Side-chain changes in a minibinder for bacteriophage lambda head decoration protein D

The target is head decoration protein D from Alphaproteobacteria, possibly a single domain of it: MAIQYGLQMGRLRNTAPVDLPMAGDVHGRVRCFNEKVTLAAQPTSDIIEVARLPKGARVLYGLLASTVSLGSATLAVGIAGTPAKYRAAATFTAVDTPTLFGPAANIGEPLANEEIVILTPAAAALPASGTLRVLIFYTLD

The starting design is a 77-residue minibinder: SSFERLMQFIAEYFFKDFDEMDENMEKYMEIMESFFRNGLRNSEGRREFRRLLEEFFAADPEAREELRELLEEFFSS

A model of the two together, with the target as the first chain:
């Protein structure tokens, strides 16, 4: 068993593996959308489009980095209709520290349709200045 | 999780400030390409990934030691 991806098979011992990316179905080259967002006190009524993922893409994970703390604002990453698909709404107070988000132990299934990835602020407006960097890593066969 | 700690360390190393993210993107993408195409495939691919990381961190012994610990944790769990 389990030559190449036996690690995943061992994780099926009735537990959801947090540490294991999914099976070796990652075949295409790794690609990245790399977007800068100028922080300008965006209100909680706004969404911010940051990436376009083609049909068939498999999202691996993302990174957030900001030159300022987002304070008490929460930020979700996802798509219209499912705004927390890639990151549940949560504060982000790290400064200049790229922080991982996205599919935890599982690489996502290939997208059935193109997606426009959005940021959704809540709880408070985003800061009036600073830069937020959003990176989305994916494969495409 | 050990995956998150490993990926977080690598991201912080290459992207530790905003200006370096653009400069180091190609190196970071090479490492991630190897991780997902080789490191998760089988034990031979794991060794290829480990060798690549050791090469990229060759001149930074403190980072190499931290990386060694993170790799051992990830691949042993």
């Amino acid at each position: 068993m389990a030559i190449q991806y036996g690690l995943q098979m061992g994780r099926l011992r009735n537990t959801a593996p947090v540490d294991l990316p999914m099976a070796g179905d990652v075949h295409g080259r790794v690609r990245c959308f790399n977007e800068k967002v100028t922080l300008a006190a965006q209100p909680t009524s706004d969404i911010i489009e940051v990436a376009r993922l083609p049909k068939g893409a498999r999202v691996l994970y993302g990174l957030l980095a900001s030159t300022v703390s987002l304070g008490s604002a929460t930020l979700a990453v996802g798509i219209a209709g499912t705004p927390a698909k890639y990151r549940a709404a949560a504060t982000f107070t790290a400064v200049d520290t790229p922080t991982l988000f996205g599919p935890a132990a599982n690489i996502g299934e290939p997208l059935a349709n193109e997606e426009i990835v959005i940021l959704t602020p809540a709880a408070a407006a985003l800061p009036a200045s600073g830069t937020l960097r959003v990176l989305i890593f994916y494969t495409l066969d | 999780s050990s995956f998150e700690r490993l990926m977080q360390f690598i991201a912080e190393y290459f992207f530790k400030d905003f200006d370096e993210m653009d400069e180091n993107m190609e190196k970071y993408m090479e490492i991630m390409e190897s991780f997902f195409r080789n490191g998760l495939r089988n034990s031979e691919g794991r060794r290829e990934f480990r060798r690549l990381l050791e090469e990229f961190f060759a001149a930074d012994p403190e980072a190499r030691e931290e990386l060694r610990e993170l790799l051992e944790e990830f691949f042993s769990s």

The site spans several target strands and their neighbouring loops. The binder's first helix lies against target Thr97, Pro98 and Leu100. Its second helix runs from the area around target Thr67 and Arg133, across a largely nonpolar surface containing Leu135, Phe137 and Tyr61, to the target loop from Val26 to Val30.

All structures and outcomes here are computed predictions, untested by experiment. Each step makes substitutions in the template, meaning the best binder so far, and is compared with it.

1. Lys16→Gln with Phe74→Ile is worth a look, because it impairs predicted binding. Either residue at position 16 only grazes target Asp96. Phe74, in the fourth helix, rests on target Pro21, whereas the smaller isoleucine finds no lasting partner, and the binder shifts. That lost contact may be the cost, despite new ones elsewhere. The starting design remains the template.

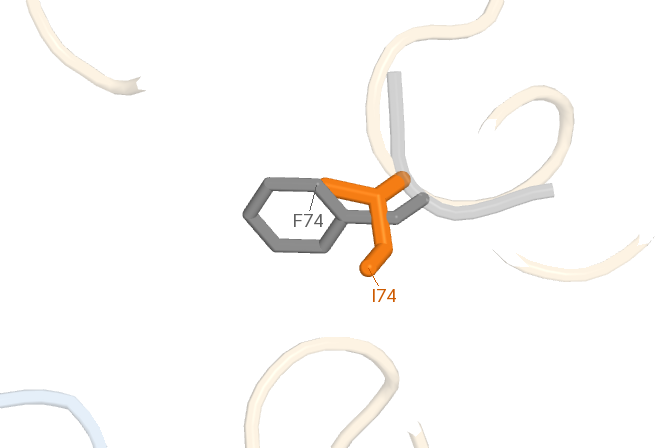
Phe74→Ile, with the old binder laid onto the new pose, the old side chain gray and the new orange; target residues, blue in close-ups, are too distant to appear here. These views use one predicted model apiece and draw its polar contacts as dashes; the text goes by what most predictions agree on, which may be fewer bonds.

2. Met32→Asn with Arg68→Lys is likely, relative to the template, to be highly beneficial for binding. Met32, in the second helix, leans on target Tyr61. Asparagine keeps that contact, adds a hydrogen bond to Tyr61 and touches target Phe137, while the shifted pose brings binder Tyr28 against target Leu63. Position 68 has no steady partner before or after, so an amide suited to the partly polar tyrosine is the likelier explanation. Both substitutions enter the template.

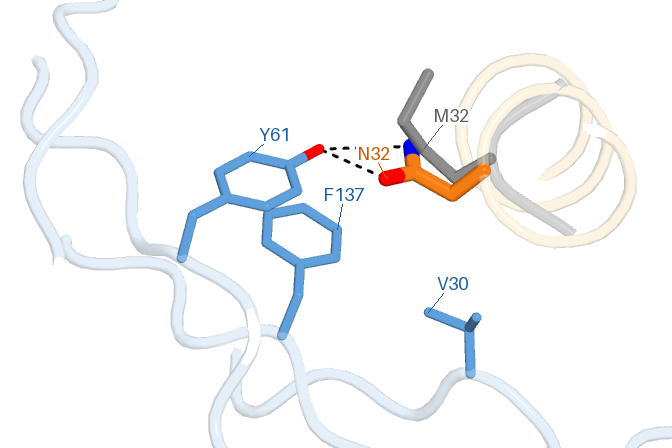
Met32→Asn beside target Val30, Tyr61 and Phe137, with the old binder laid onto the new pose.

3. The affinity of the Ser2→Ala, Gln8→Asn variant is estimated to be far lower than the template's. Position 2 stays clear of the target. Gln8, in the first helix, hydrogen-bonds to the backbone of target Pro98 and Leu100 and also lies against Leu100. Asparagine, one carbon shorter, keeps only the Leu100 bond as the binder moves, suggesting that reach matters here. The pair is dropped.

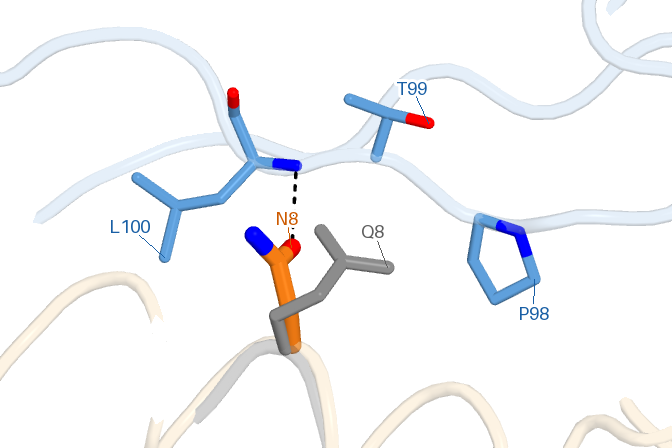
Gln8→Asn near target Pro98, Thr99 and Leu100, with the old binder laid onto the new pose.

4. Glu12→Met with Phe15→Ala, versus the template: much weaker predicted binding. Methionine preserves the contacts of Glu12 with target Thr97 and Pro98. Phe15, in the loop after the first helix, spans target Leu63 and Pro98, but alanine reaches only Pro98. The pose changes, and binder Met21 loses target Ala65. Removing the ring plausibly leaves a nonpolar gap, and the template stands.

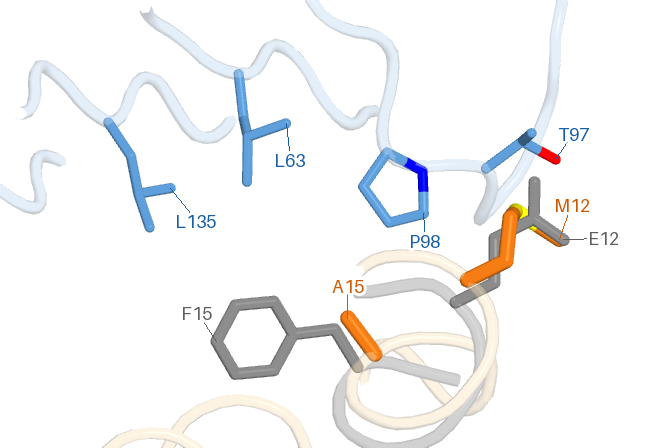
Phe15→Ala and Glu12→Met with target Leu63, Thr97, Pro98 and Leu135.

5. The model suggests that Met7→Lys with Met29→Tyr leaves affinity far lower than before. In the template, Met7 touches target Tyr61 and Leu100, and Met29 nestles among target Val30, Arg31, Cys32 and Phe137. The variant cannot be placed reliably, so its contacts are unknown. Either a charge on a nonpolar patch or a rigid ring replacing a flexible chain could be responsible. Neither is kept.

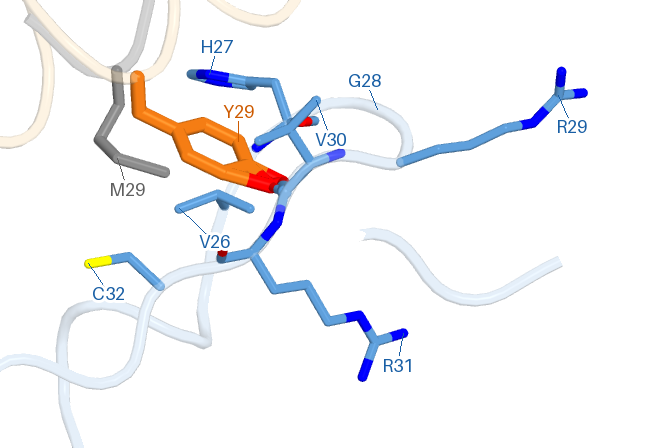
Met29→Tyr with the target stretch from Val26 to Cys32.

6. Glu12→Lys with Tyr28→Ile deserves a look, because it severely impairs predicted binding. Tyr28 hydrogen-bonds to target Tyr61 and lies against Tyr61, Leu63 and Phe137; isoleucine retains only Phe137. Lys12 merely brushes target Thr97 and Pro98, and in the altered pose binder Phe36 loses target Val30 and Tyr61. Both helices seem to loosen, so the cost may be shared. The template is unchanged.

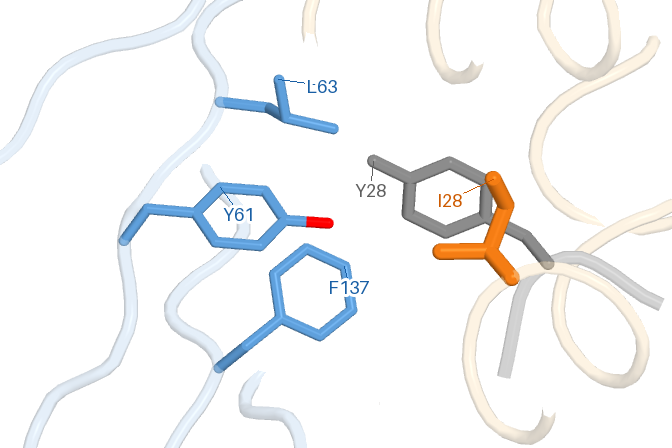
Tyr28→Ile beside target Tyr61, Leu63 and Phe137.

7. Met7→Phe with Phe15→Tyr is likely to be detrimental to binding, relative to the template. Phe7 meets target Tyr61 and Leu100 just as methionine does. Tyr15 stays on target Pro98 but gives up Leu63, perhaps because its added hydroxyl is poorly accommodated on that nonpolar surface. This variant is set aside.

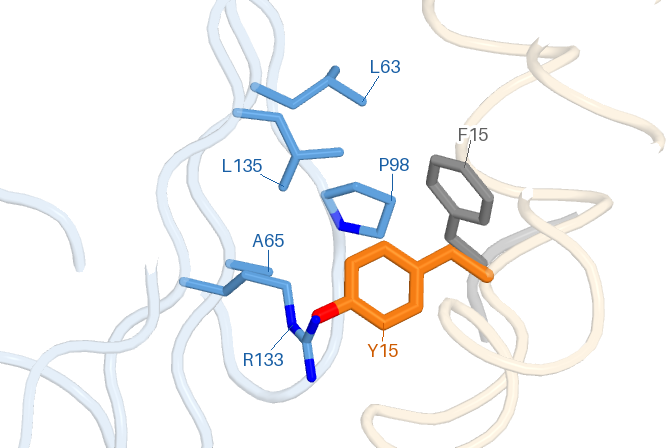
Phe15→Tyr among target Leu63, Ala65, Pro98, Arg133 and Leu135.

8. The Met7→Phe, Glu23→Arg variant's affinity is estimated to be higher than the template's. Phe7 keeps target Leu100 but loses Tyr61, and neither residue at position 23 engages the target. The binder resettles, bringing its Arg37 onto target Gly28, though also near the like charge of target Arg29. These contacts do not clearly explain the gain. Both substitutions join the template, and the result points to Tyr15 as the likelier liability in step 7.

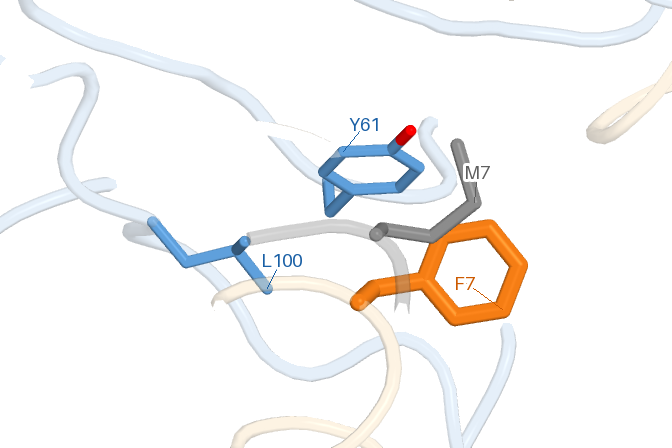
Met7→Phe with target Tyr61 and Leu100.

9. Gln8→Asn with Asp22→Ala, against the new template: much weaker in predicted affinity. Asn8 again holds the backbone of target Leu100 while missing that of Pro98. Alanine removes the salt bridge between binder Asp22 and target Arg133 and offers nothing in return. The binder shifts and sheds contacts along both helices, as might follow from weakening a polar anchor on each. Neither substitution is retained.

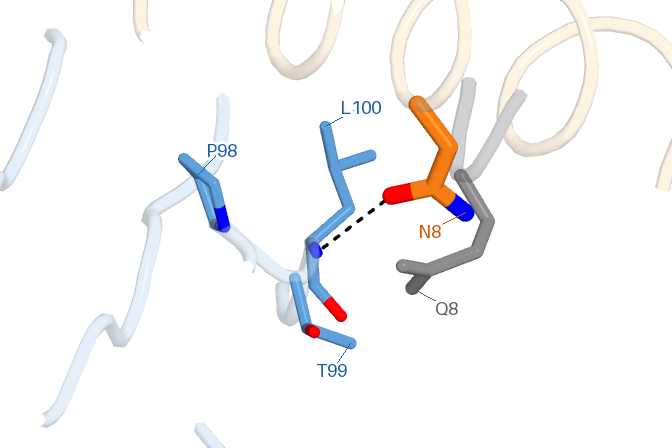
Gln8→Asn beside target Pro98, Thr99 and Leu100.

10. The model suggests that Glu26→Pro with Glu33→Asp leaves affinity about where it was. Like Glu33, aspartate lies against target Arg29, forms a salt bridge with it and hydrogen-bonds to the backbone of target Val30, so the shorter acid appears sufficient. Position 26 has no stable target contact either way, and proline seems tolerated although it often strains a helix. The template stays as it is.

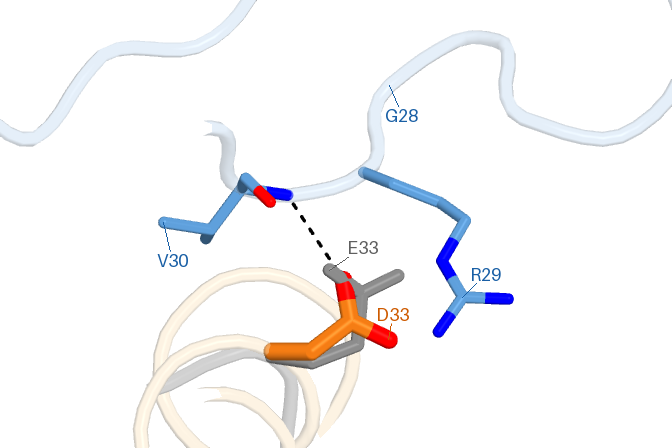
Glu33→Asp with target Gly28, Arg29 and Val30.

11. Gln8→Asn with Glu12→Gln is worth a look, because it hardly moves predicted binding. Asn8 once more bonds only to the backbone of target Leu100. Gln12, however, keeps the contacts with target Thr97 and Pro98 and adds a hydrogen bond to the Pro98 backbone. A neighbour one helical turn away may thus replace the bond missing in steps 3 and 9. The pair is not adopted.

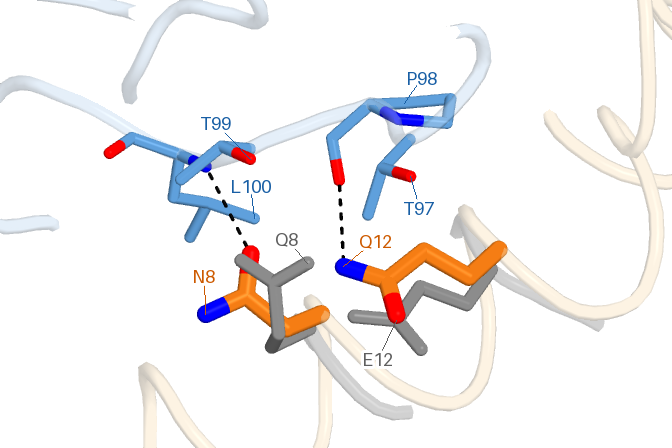
Gln8→Asn and Glu12→Gln along target Thr97 to Leu100.

12. Glu33→Asp with Asn38→Tyr is likely, relative to the template, to be neutral for binding. This time Asp33 keeps the bond to the backbone of target Val30 but loses its hold on Arg29, salt bridge included. Position 38 remains off the interface. The backbone bond may therefore matter more than the charge pair. The template is again unchanged.

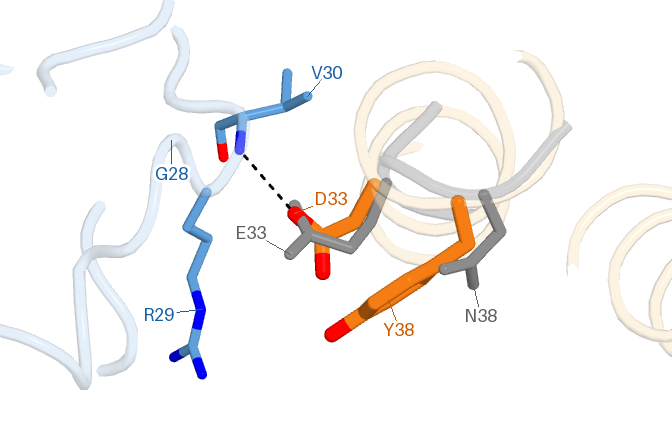
Glu33→Asp and Asn38→Tyr with target Gly28, Arg29 and Val30.

13. The Phe18→Pro, Tyr28→Phe variant's affinity is estimated to be lower than the template's. Phe18, early in the second helix, covers target Ala65 to Thr67 and Thr131 to Arg133, whereas proline reaches only Thr67. Phe28 keeps target Leu63 and Phe137 but, lacking the hydroxyl, has no hydrogen bond to Tyr61 and no longer rests against it. Either loss could explain the decline, and both substitutions are discarded.

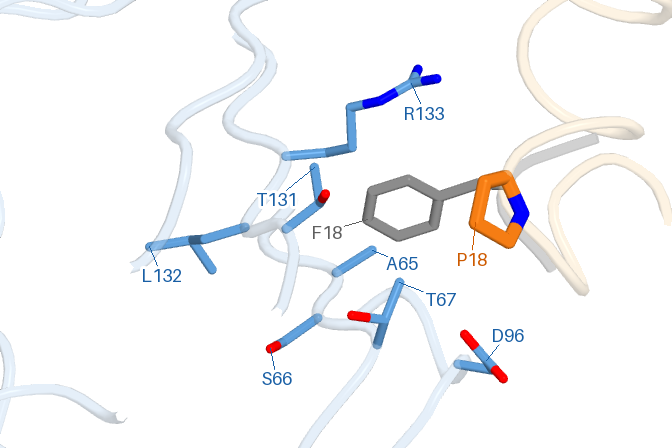
Phe18→Pro with target Ala65 to Thr67, Asp96 and Thr131 to Arg133.

14. Gln8→His with Asp22→Met, versus the template: far weaker modelled binding. Histidine keeps the bond to the backbone of target Pro98 but not the one to Leu100. Uncharged methionine cannot replace the salt bridge to target Arg133. As the pose changes, binder Ala11 and Glu12 also leave target Pro98. The same two anchors are disturbed as in step 9, so their effects cannot be separated. The template stands.

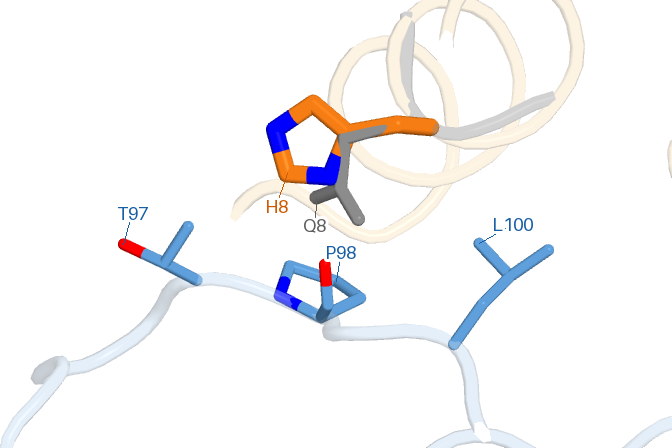
Gln8→His near target Thr97, Pro98 and Leu100, with the old binder laid onto the new pose.

15. The model suggests that Gln8→Ala with Phe18→His leaves affinity lower than before. The Ala8 side chain cannot hydrogen-bond and only skims target Leu100. His18 retains target Thr67, Thr131 and Arg133, but this smaller, more polar ring lets go of Ala65, Ser66 and Leu132. Both changes thin the interface and may contribute, and neither is carried forward.

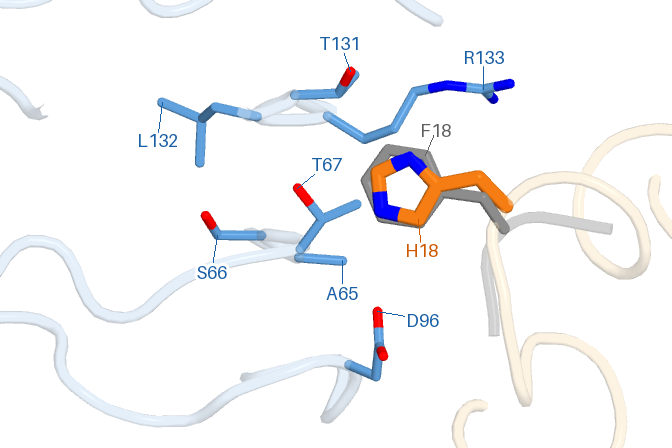
Phe18→His with target Ala65 to Thr67, Asp96 and Thr131 to Arg133.

16. Glu12→Lys with Phe18→Arg merits a look, because it impairs predicted binding. Lys12 loses target Thr97 and scarcely meets Pro98. Arg18 trades the broad coverage of phenylalanine for glancing contact with target Thr67 and Arg133. A flexible cation is probably a poor replacement for a flat ring beside a target arginine, though Lys12 may share the cost. The pair is dropped.

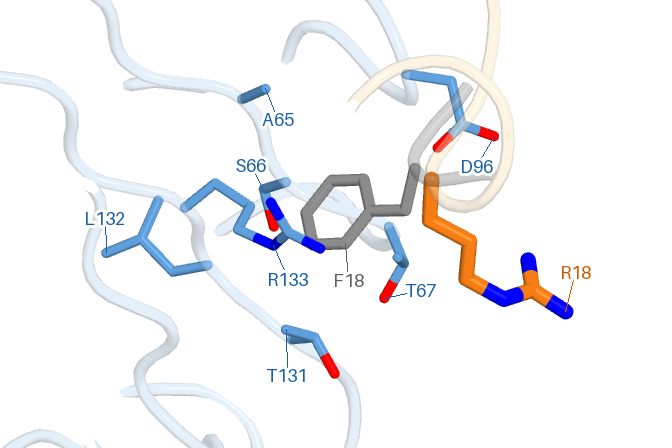
Phe18→Arg with target Ala65 to Thr67, Asp96 and Thr131 to Arg133.

17. Asp22→Gln with Asn32→Val is likely to be highly detrimental to binding, relative to the template. Neutral Gln22 loses the salt bridge to target Arg133. Val32 touches target Val30 and Tyr61 but gives up the Tyr61 hydrogen bond and the Phe137 contact. Binder Phe18 also slips from target Ser66 and Leu132. The new nonpolar contact apparently cannot offset these losses, and the template is retained.

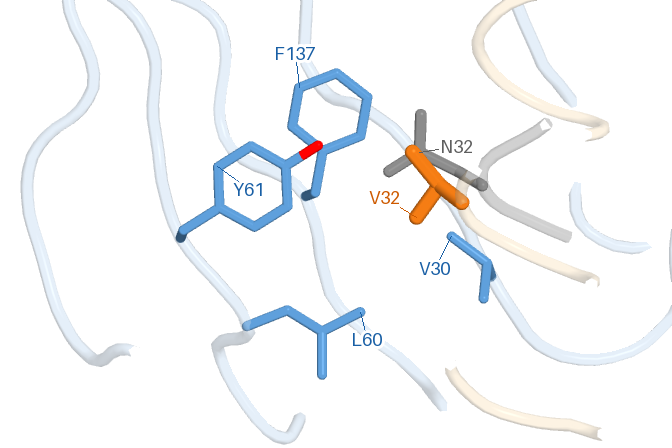
Asn32→Val among target Val30, Leu60, Tyr61 and Phe137.

18. The Glu33→Pro, Arg41→Leu variant's affinity is estimated to be far below the template's. Pro33 meets target His27 but has neither the Arg29 salt bridge nor the Val30 backbone bond. Leu41 forfeits only a faint contact with target Val26. The binder moves, and its Asn32 no longer lies against target Tyr61. Proline is the likelier cause, through the lost bonds or a distorted helix. Neither substitution is kept.

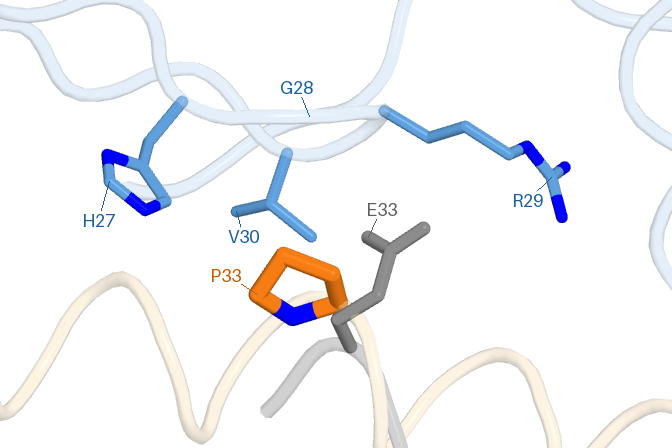
Glu33→Pro beside target His27 to Val30.

19. Gln8→Val with Glu12→Asp, against the template: much weaker predicted binding. The valine side chain cannot bond to the target backbone and only brushes Leu100, while the shorter Asp12 hardly reaches target Thr97 and Pro98. In the shifted pose, binder Phe7 loses target Leu100. A new salt bridge from binder Asp22 to target Lys36 seems unable to make up for the loosened first helix. The template stands.

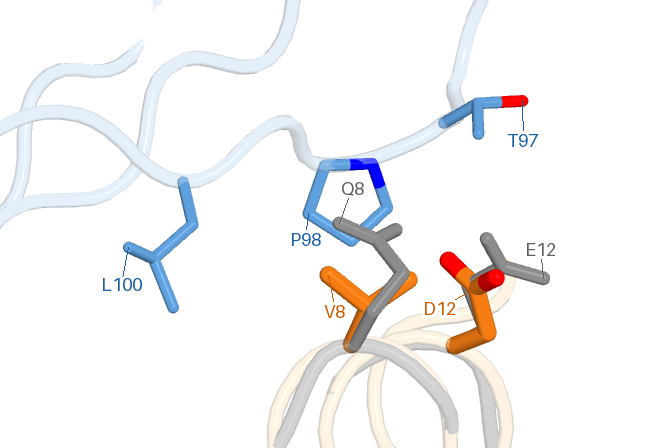
Gln8→Val and Glu12→Asp near target Thr97, Pro98 and Leu100, with the old binder laid onto the new pose.

The best design is the template from step 8, containing Met7→Phe, Glu23→Arg, Met32→Asn and Arg68→Lys. Its interface is modelled with confidence, and it is predicted to bind far better than the starting design.

Its sequence is: SSFERLFQFIAEYFFKDFDEMDRNMEKYMEINESFFRNGLRNSEGRREFRRLLEEFFAADPEAREELKELLEEFFSS

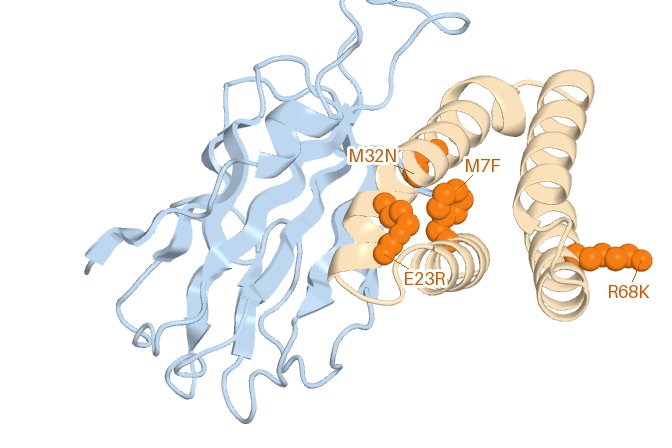
The whole final complex, with the target pale blue, the binder pale orange and side chains that differ from the start as orange spheres.

Against this target, the predictions favor a nonpolar binding face held in place by well-positioned polar groups. On the binder, they favor phenylalanine at 15 over target Leu63 and Pro98, phenylalanine at 18 beside target Thr67 and Arg133, and tyrosine at 28 with asparagine at 32, both hydrogen-bonded to target Tyr61. Binder Phe7, Met29 and Phe36 add nonpolar coverage, though their individual contributions are untested.

They also favor hydrogen bonds to the backbone of target Pro98 and Leu100, supplied by binder Gln8 or shared between Asn8 and Gln12. Binder position 22 does best as aspartate facing target Arg133, and position 33 accepts either acid, each reaching the backbone of target Val30.

The variants that fare worse suggest what to avoid in the binder: replacing the rings at 15, 18 or 28, removing the charge at 22, placing lysine at 12 or proline at 33, and giving up hydrogen bonds at 8 or 32 without a replacement. Because the substitutions come in pairs, each of these preferences remains an inference.